# Editing an antibody Fv against a glyoxalase-like domain-containing protein

The target was a glyoxalase-like domain-containing protein from Actinomycetes: MTHRPFATYVTGTTDEYRLDVVNDPEVDTPQTVVYFTARDIDAACRQAQRLLDAVDGPADRFGELYVHDGDGTALYCDTIHLPA

The starting Fv, with its heavy chain (HC) and light chain (LC) each numbered sequentially, was: VH: EVQLLESGGGLVQPGGSLRLSCAASGFTLSDYTMSWVRQAPGKGLEWVSSILEGRDITYYADSVKGRFTISRDNSKNTLYLQMNSLRAEDTAVYYCARIPEYSYRDWDEEPVWGQGTTVTVSS VL: QAVLTQPASLSASPGASASLTCTLRSGLSVGYHPIYWYQQKPGSPPQYLLRYHSDSYKQQGSGVPSRFSGSKDASANAGILLISGLQSEDEADYYCMIEHWVRFVFGGGTKLTVL

All structures and binding outcomes here were computed predictions, not measurements.

## CDR-H2 and the light-chain loops

Round 1 changed HC arginine 55 to histidine and LC histidine 53 to phenylalanine, and was predicted to lower affinity. HC Arg55 had hydrogen-bonded to the backbone of target Leu82, and LC His53 to that of target Ala74. The variant could not be placed reliably. Phenylalanine cannot make such a bond and histidine lacks arginine's reach, so either edit could have been responsible.

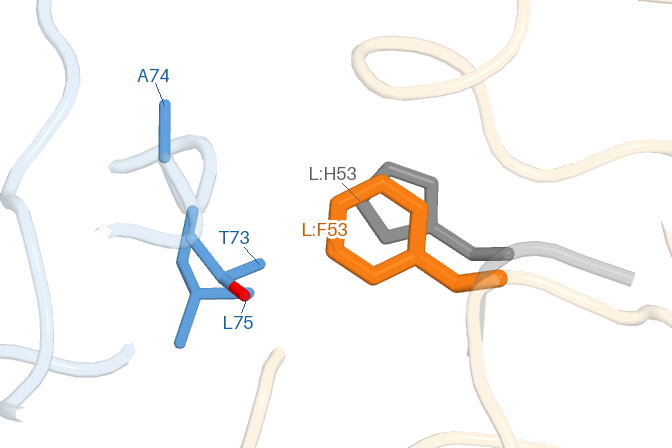
LC histidine 53 to phenylalanine, with the old side chain in gray, the new one in orange, and target Thr73, Ala74 and Leu75 in blue. Each close-up shows one of several predicted models, with close polar atoms joined by dashes; some don't hold up in repeat predictions, and the text doesn't count them.

In round 2, with LC serine 54 to threonine and LC tryptophan 101 to isoleucine, predicted binding appeared greatly diminished. LC Ser54 had only grazed target Thr73. LC Trp101, however, had lain against target Asp20, Val22, Pro25, Asp28, Pro30, Phe62 and Glu64 and hydrogen-bonded to the Val27 backbone. No dependable structure emerged, but isoleucine was probably too small to cover that surface, and its side chain has no hydrogen-bond donor.

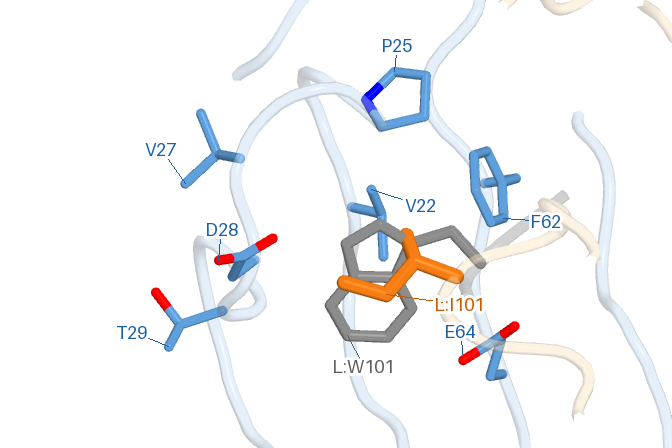
LC tryptophan 101 to isoleucine, among target residues including Val22, Pro25, Val27 and Phe62.

With round 3's HC leucine 52 to valine and LC tyrosine 57 to asparagine, the complex was expected to be less stable. HC Leu52 had rested on target His81, while LC Tyr57 had hydrogen-bonded to target Asp69 and covered Thr73 and Leu75. The shorter replacements may have fallen short of these partners, though their positions were uncertain.

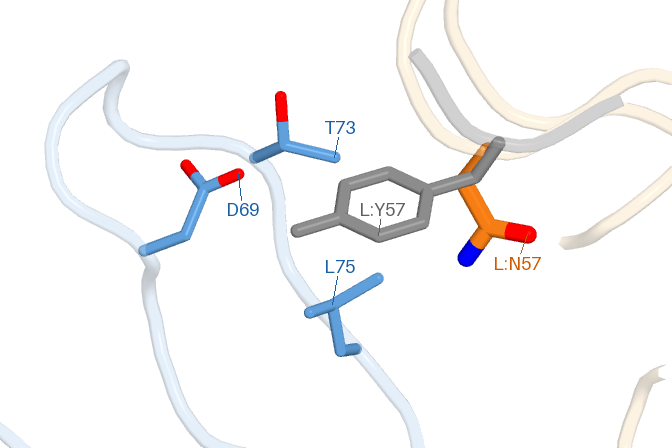
LC tyrosine 57 to asparagine, laid onto the earlier design's pose, with target Asp69, Thr73 and Leu75.

Round 4 changed HC glutamate 53 to proline and LC leucine 28 to isoleucine. Against the running best, still the starting design, it ranked higher for predicted binding, and both edits were carried forward. HC position 53 had no steady target contact before or after, and LC Ile28 sat against target Asp28 as leucine had. The contacts did not explain the gain, although the more constrained residues might have steadied their loops.

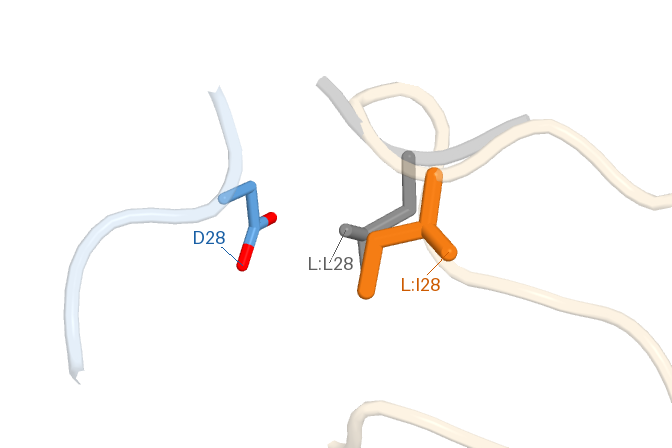
LC leucine 28 to isoleucine, beside target Asp28.

## The CDR3 loops and their neighbors

Round 5, HC glutamate 101 to alanine with LC arginine 103 to valine, was modelled as affinity-lowering. HC Glu101 had hydrogen-bonded to target Tyr76, which alanine hardly reached. LC Arg103 had formed a salt bridge with target Glu26, whereas valine found no lasting partner. Both edits removed a polar interaction, and either loss could have mattered.

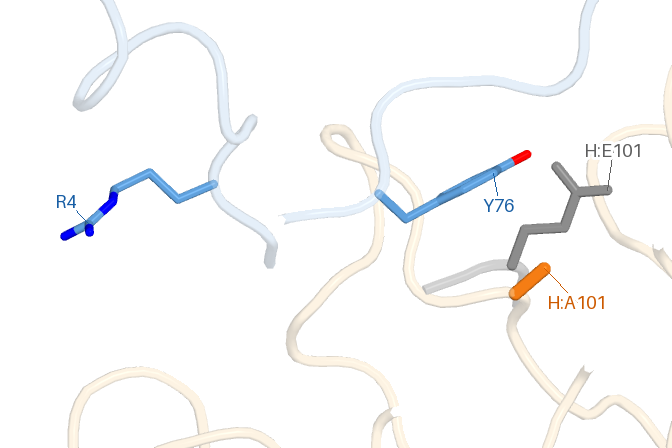
HC glutamate 101 to alanine, with target Arg4 and Tyr76.

In the presence of HC arginine 55 to serine and HC tyrosine 102 to leucine, in round 6, computed binding appeared diminished. In the running best, HC Arg55 only brushed target Leu82 and Ala84, and HC Tyr102 leaned on target Leu75. Leucine may have been a poor substitute for the flat ring, but the variant gave no reliable geometry to check that against.

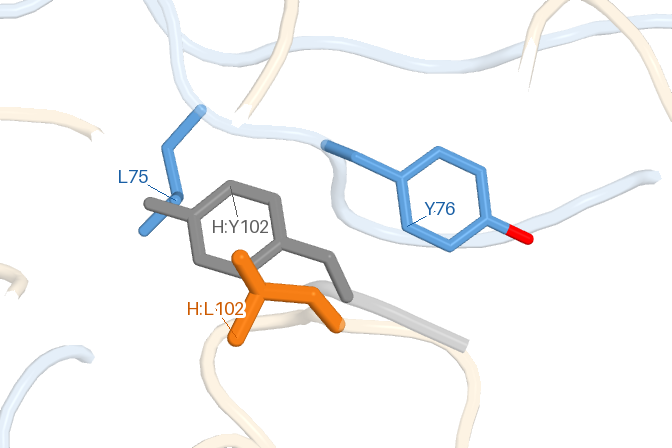
HC tyrosine 102 to leucine, with target Leu75 and Tyr76.

Round 7 changed LC tyrosine 57 to aspartate and LC tryptophan 101 to arginine, and the complex was predicted to be far less stable. Its arrangement was unresolved, but the old contacts suggested two problems. Aspartate would put a negative charge where tyrosine had bonded to target Asp69. Arginine, despite the acidic residues nearby, would probably not match tryptophan's broad fit against target Val22, Pro25, Pro30 and Phe62.

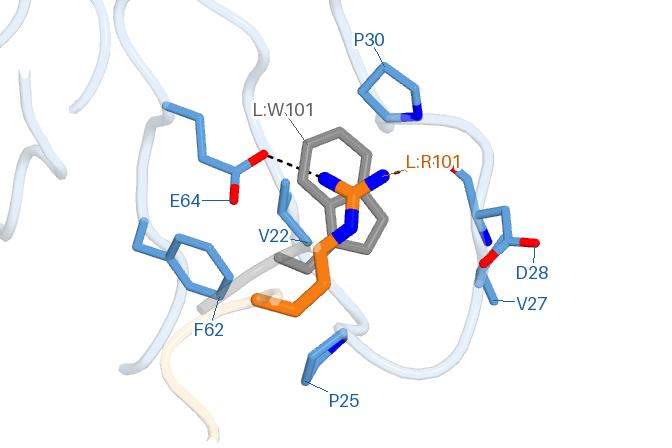
LC tryptophan 101 to arginine, with target residues including Val22, Asp28, Pro30, Phe62 and Glu64.

Round 8 paired LC glycine 31 to alanine with LC tyrosine 57 to phenylalanine, and ranked below the running best for predicted binding. LC Phe57 kept target Leu75 and reached Tyr9, but lost the packing on Thr73 and the hydrogen bond to Asp69. LC Tyr32 also lost its bond to target His68. New contacts, including a backbone hydrogen bond between LC Ala31 and target Ala74, did not compensate. This suggested a role for the tyrosine hydroxyl without isolating it.

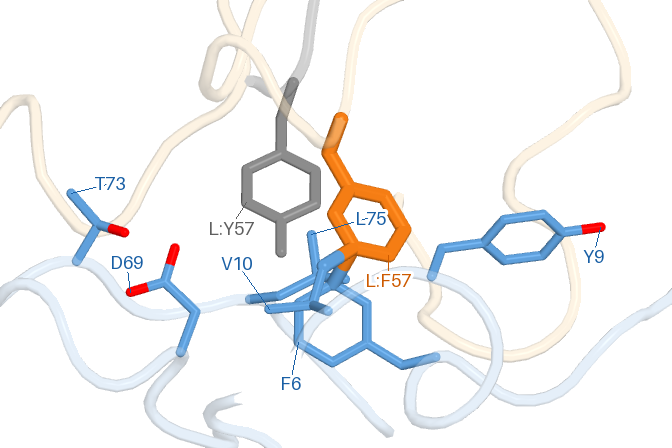
LC tyrosine 57 to phenylalanine, with target residues including Tyr9, Asp69, Thr73 and Leu75.

Round 9, HC tyrosine 102 to tryptophan with HC arginine 105 to glycine, was predicted to reduce affinity. HC Trp102 kept target Leu75 and added Tyr76, while HC position 105 went from skimming target Pro5 and Phe6 to skimming Arg4 and Tyr9. Between them, HC Tyr104 lost its packing against target Ile41. The larger ring or the flexible glycine may have shifted the loop.

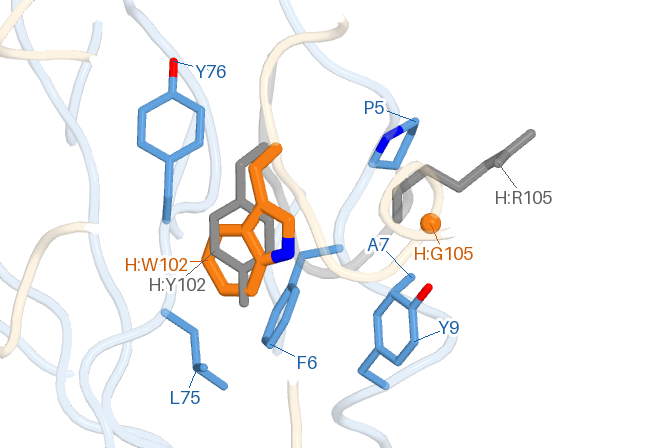
HC arginine 105 to glycine and HC tyrosine 102 to tryptophan, with target residues including Pro5, Phe6, Tyr9, Leu75 and Tyr76.

With LC isoleucine 28 to methionine and LC serine 54 to glutamate, in round 10, modelled binding appeared sharply diminished. LC Ile28 had sat against target Asp28, and LC Ser54 at the edge of target Thr73. No trustworthy placement was found. Methionine may have been too long and flexible, or glutamate may have been repelled by nearby target Asp69.

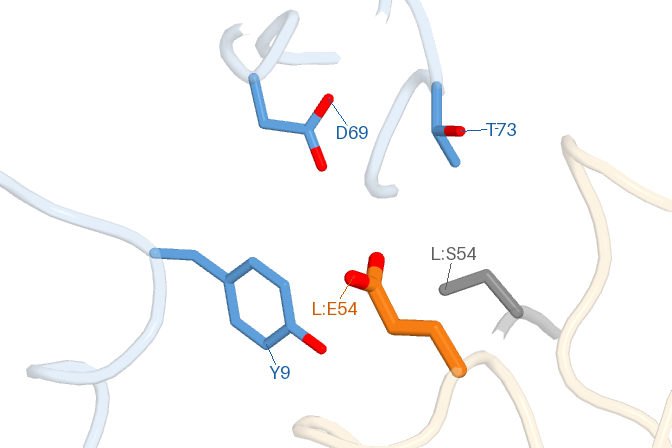
LC serine 54 to glutamate, with target Tyr9, Asp69 and Thr73.

Given round 11's HC glutamate 101 to valine and LC histidine 53 to tryptophan, the complex was expected to be much less stable. The original side chains had hydrogen-bonded to target Tyr76 and the Ala74 backbone, respectively, and the new contacts could not be established. As in rounds 1 and 5, disturbing polar bonds to this target strand was a plausible cause, perhaps compounded here by tryptophan's bulk.

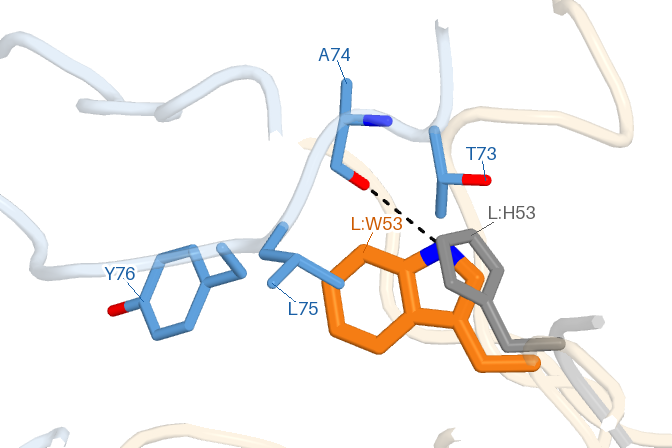
LC histidine 53 to tryptophan, with target Thr73, Ala74, Leu75 and Tyr76.

## Around target Tyr76 and His81

Round 12 changed HC serine 103 to aspartate and HC tryptophan 107 to glutamine. Benchmarked against the running best, it ranked higher for predicted binding and took its place. HC Asp103 lay against target Tyr76 as serine had, and HC Gln107 just reached target His3, where tryptophan had made no steady contact. Elsewhere, HC Tyr104 gained packing on target Leu75, and LC Tyr57 on target Arg4, so the benefit may have been indirect.

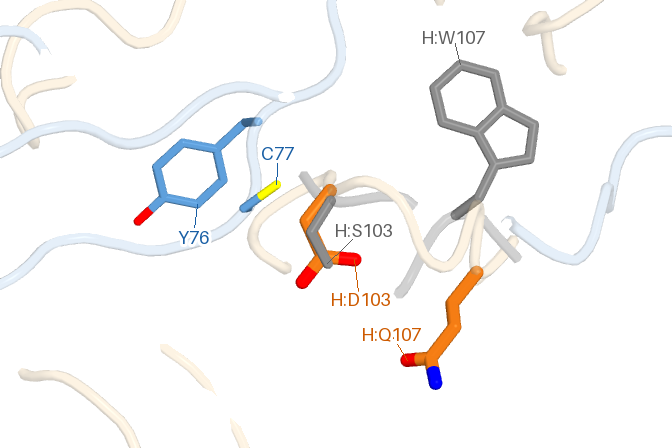
HC serine 103 to aspartate and HC tryptophan 107 to glutamine, with target Tyr76 and Cys77.

Round 13 returned HC glutamine 107 to tryptophan and changed LC glutamate 99 to lysine. It was modelled as affinity-enhancing and became the running best. LC Glu99 had lacked a steady partner, and in the starting design had sat near the like charge of target Glu64. Lysine formed a salt bridge with that glutamate and rested on target Tyr76, while HC Trp107 again made no lasting contact.

HC Arg55 and HC Tyr102 also picked up target Asp78, although round 12's added packing disappeared, as did a backbone bond from LC Val102 to target Glu64. The charge reversal was the likelier source of the gain, but it was not tested alone.

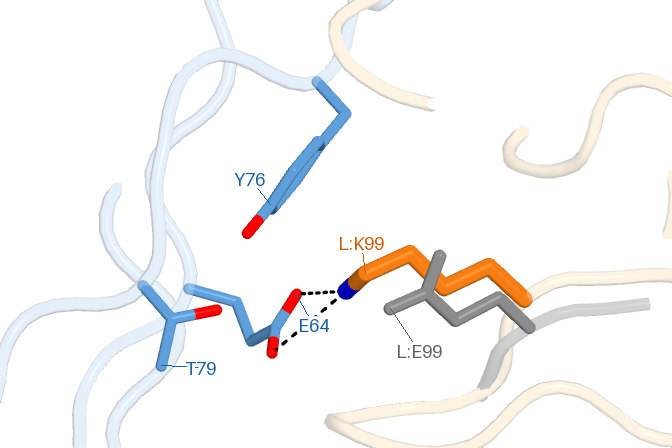
LC glutamate 99 to lysine, with target Glu64, Tyr76 and Thr79.

In round 14, with HC tyrosine 59 to valine and LC isoleucine 28 to tyrosine, predicted binding appeared much weaker. HC Tyr59 had both packed against and hydrogen-bonded to target His81, a combination valine cannot offer. Tyrosine may also have been too large for the spot LC Ile28 had filled beside target Asp28. Without a credible pose, neither explanation could be confirmed.

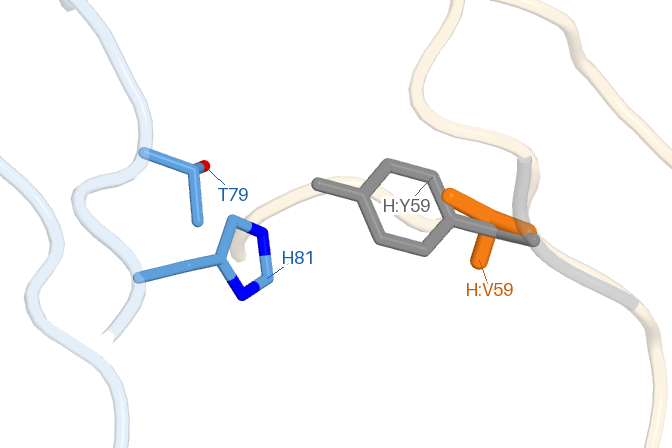
HC tyrosine 59 to valine, laid onto the earlier design's pose, with target Thr79 and His81.

## CDR-L1, CDR-L2 and the middle of CDR-H3

With round 15's HC arginine 105 to glycine and LC tyrosine 57 to isoleucine, the complex was computed to be far less stable. HC Arg105 had made only glancing contact with target Tyr9, whereas LC Tyr57 had engaged target Asp69, Thr73 and Leu75. The variant's placement was uncertain, but losing both ring and hydroxyl was a likely cost, consistent with the other replacements of LC Tyr57.

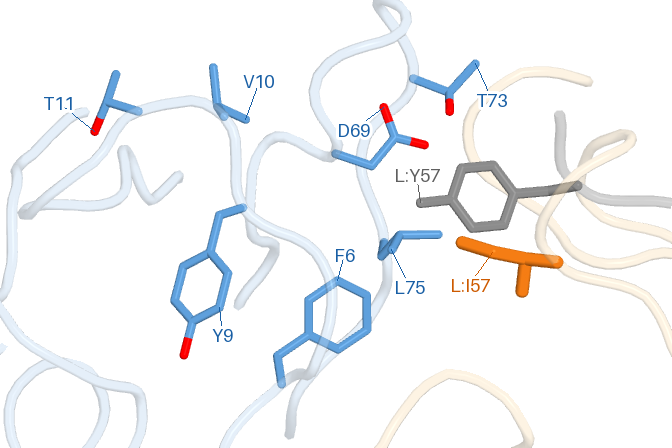
LC tyrosine 57 to isoleucine, with target residues including Tyr9, Asp69, Thr73 and Leu75.

Round 16 combined LC tyrosine 32 to arginine with LC serine 56 to threonine. It ranked above the running best for predicted binding, and both edits were kept. LC Tyr32 had hydrogen-bonded to target Arg18 and lain against Arg18, Tyr66 and Ala74. Arginine stayed against target Arg18 and formed a salt bridge with Asp20, which may have outweighed the repulsion between like charges. LC Thr56 lost serine's hydrogen bond to target Asp71, and HC Ile57 regained contact with target His81. Neither edit could be credited separately.

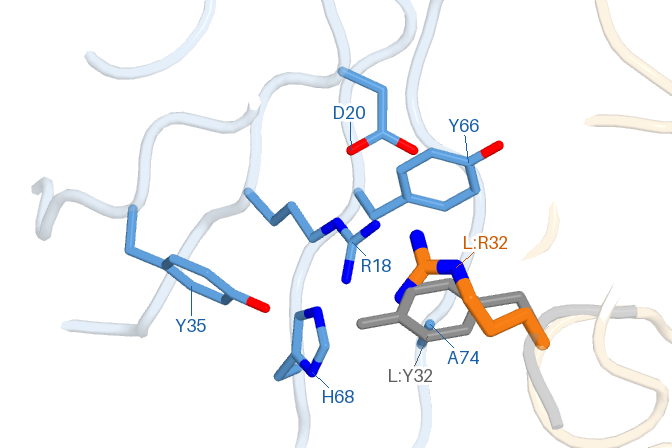
LC tyrosine 32 to arginine, with target residues including Arg18, Asp20, Tyr66 and Ala74.

Round 17, HC tyrosine 104 to valine with LC threonine 56 to alanine, was predicted to roughly preserve affinity, so the running best stayed. HC Val104 retained tyrosine's packing against target Phe6, Ile41 and Cys77 and its backbone bond to Tyr76, adding contact with Val10 and a backbone bond to Ala7. LC position 56 still had no steady partner. The ring seemed dispensable here, and the extra contacts brought no clear advantage.

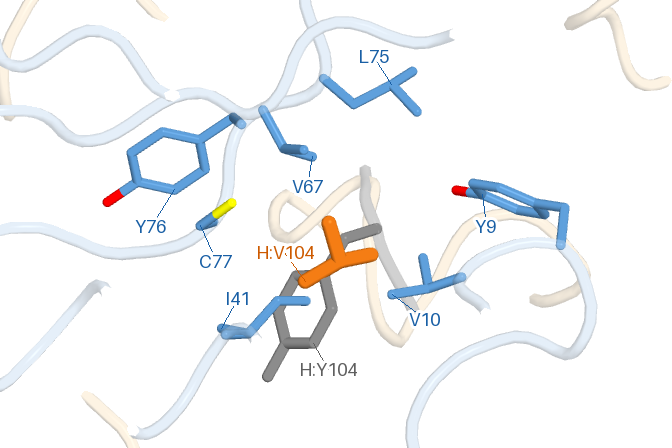
HC tyrosine 104 to valine, with target residues including Val10, Ile41, Tyr76 and Cys77.

## The interface as a whole

The best design came from round 16 and ranked far above the start for predicted binding. It carried HC Pro53 and Asp103 with LC Ile28, Arg32, Thr56 and Lys99: VH: EVQLLESGGGLVQPGGSLRLSCAASGFTLSDYTMSWVRQAPGKGLEWVSSILPGRDITYYADSVKGRFTISRDNSKNTLYLQMNSLRAEDTAVYYCARIPEYDYRDWDEEPVWGQGTTVTVSS VL: QAVLTQPASLSASPGASASLTCTLRSGISVGRHPIYWYQQKPGSPPQYLLRYHSDTYKQQGSGVPSRFSGSKDASANAGILLISGLQSEDEADYYCMIKHWVRFVFGGGTKLTVL

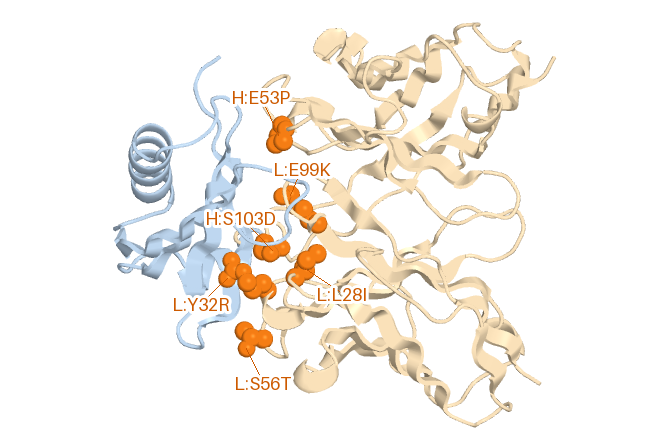
The whole final complex, with the target in pale blue, the binder in pale orange and side chains that differ from the start as orange spheres.

Because edits came in pairs, each positional preference remained an inference. The predictions favored two aromatic anchors: LC Trp101 across the surface around target Val22, Pro30 and Phe62, and LC Tyr57 with its ring on target Leu75 and its hydroxyl at Asp69. They also favored keeping HC Tyr59 at target His81, and LC His53, HC Glu101 and HC Tyr102 along the target strand from Ala74 to Asp78. HC position 104 accepted either tyrosine or valine for hydrophobic packing, and LC position 28 fared best with a compact, branched isoleucine.

The favored designs met the target's acidic residues with positive side chains: LC Arg32 at target Asp20, LC Lys99 at target Glu64 and LC Arg103 at target Glu26. The predictions argued against replacing either aromatic anchor, removing the hydrogen-bonding side chains along that strand, putting a long or bulky residue at LC position 28, or facing target Glu64 or Asp69 with another acid.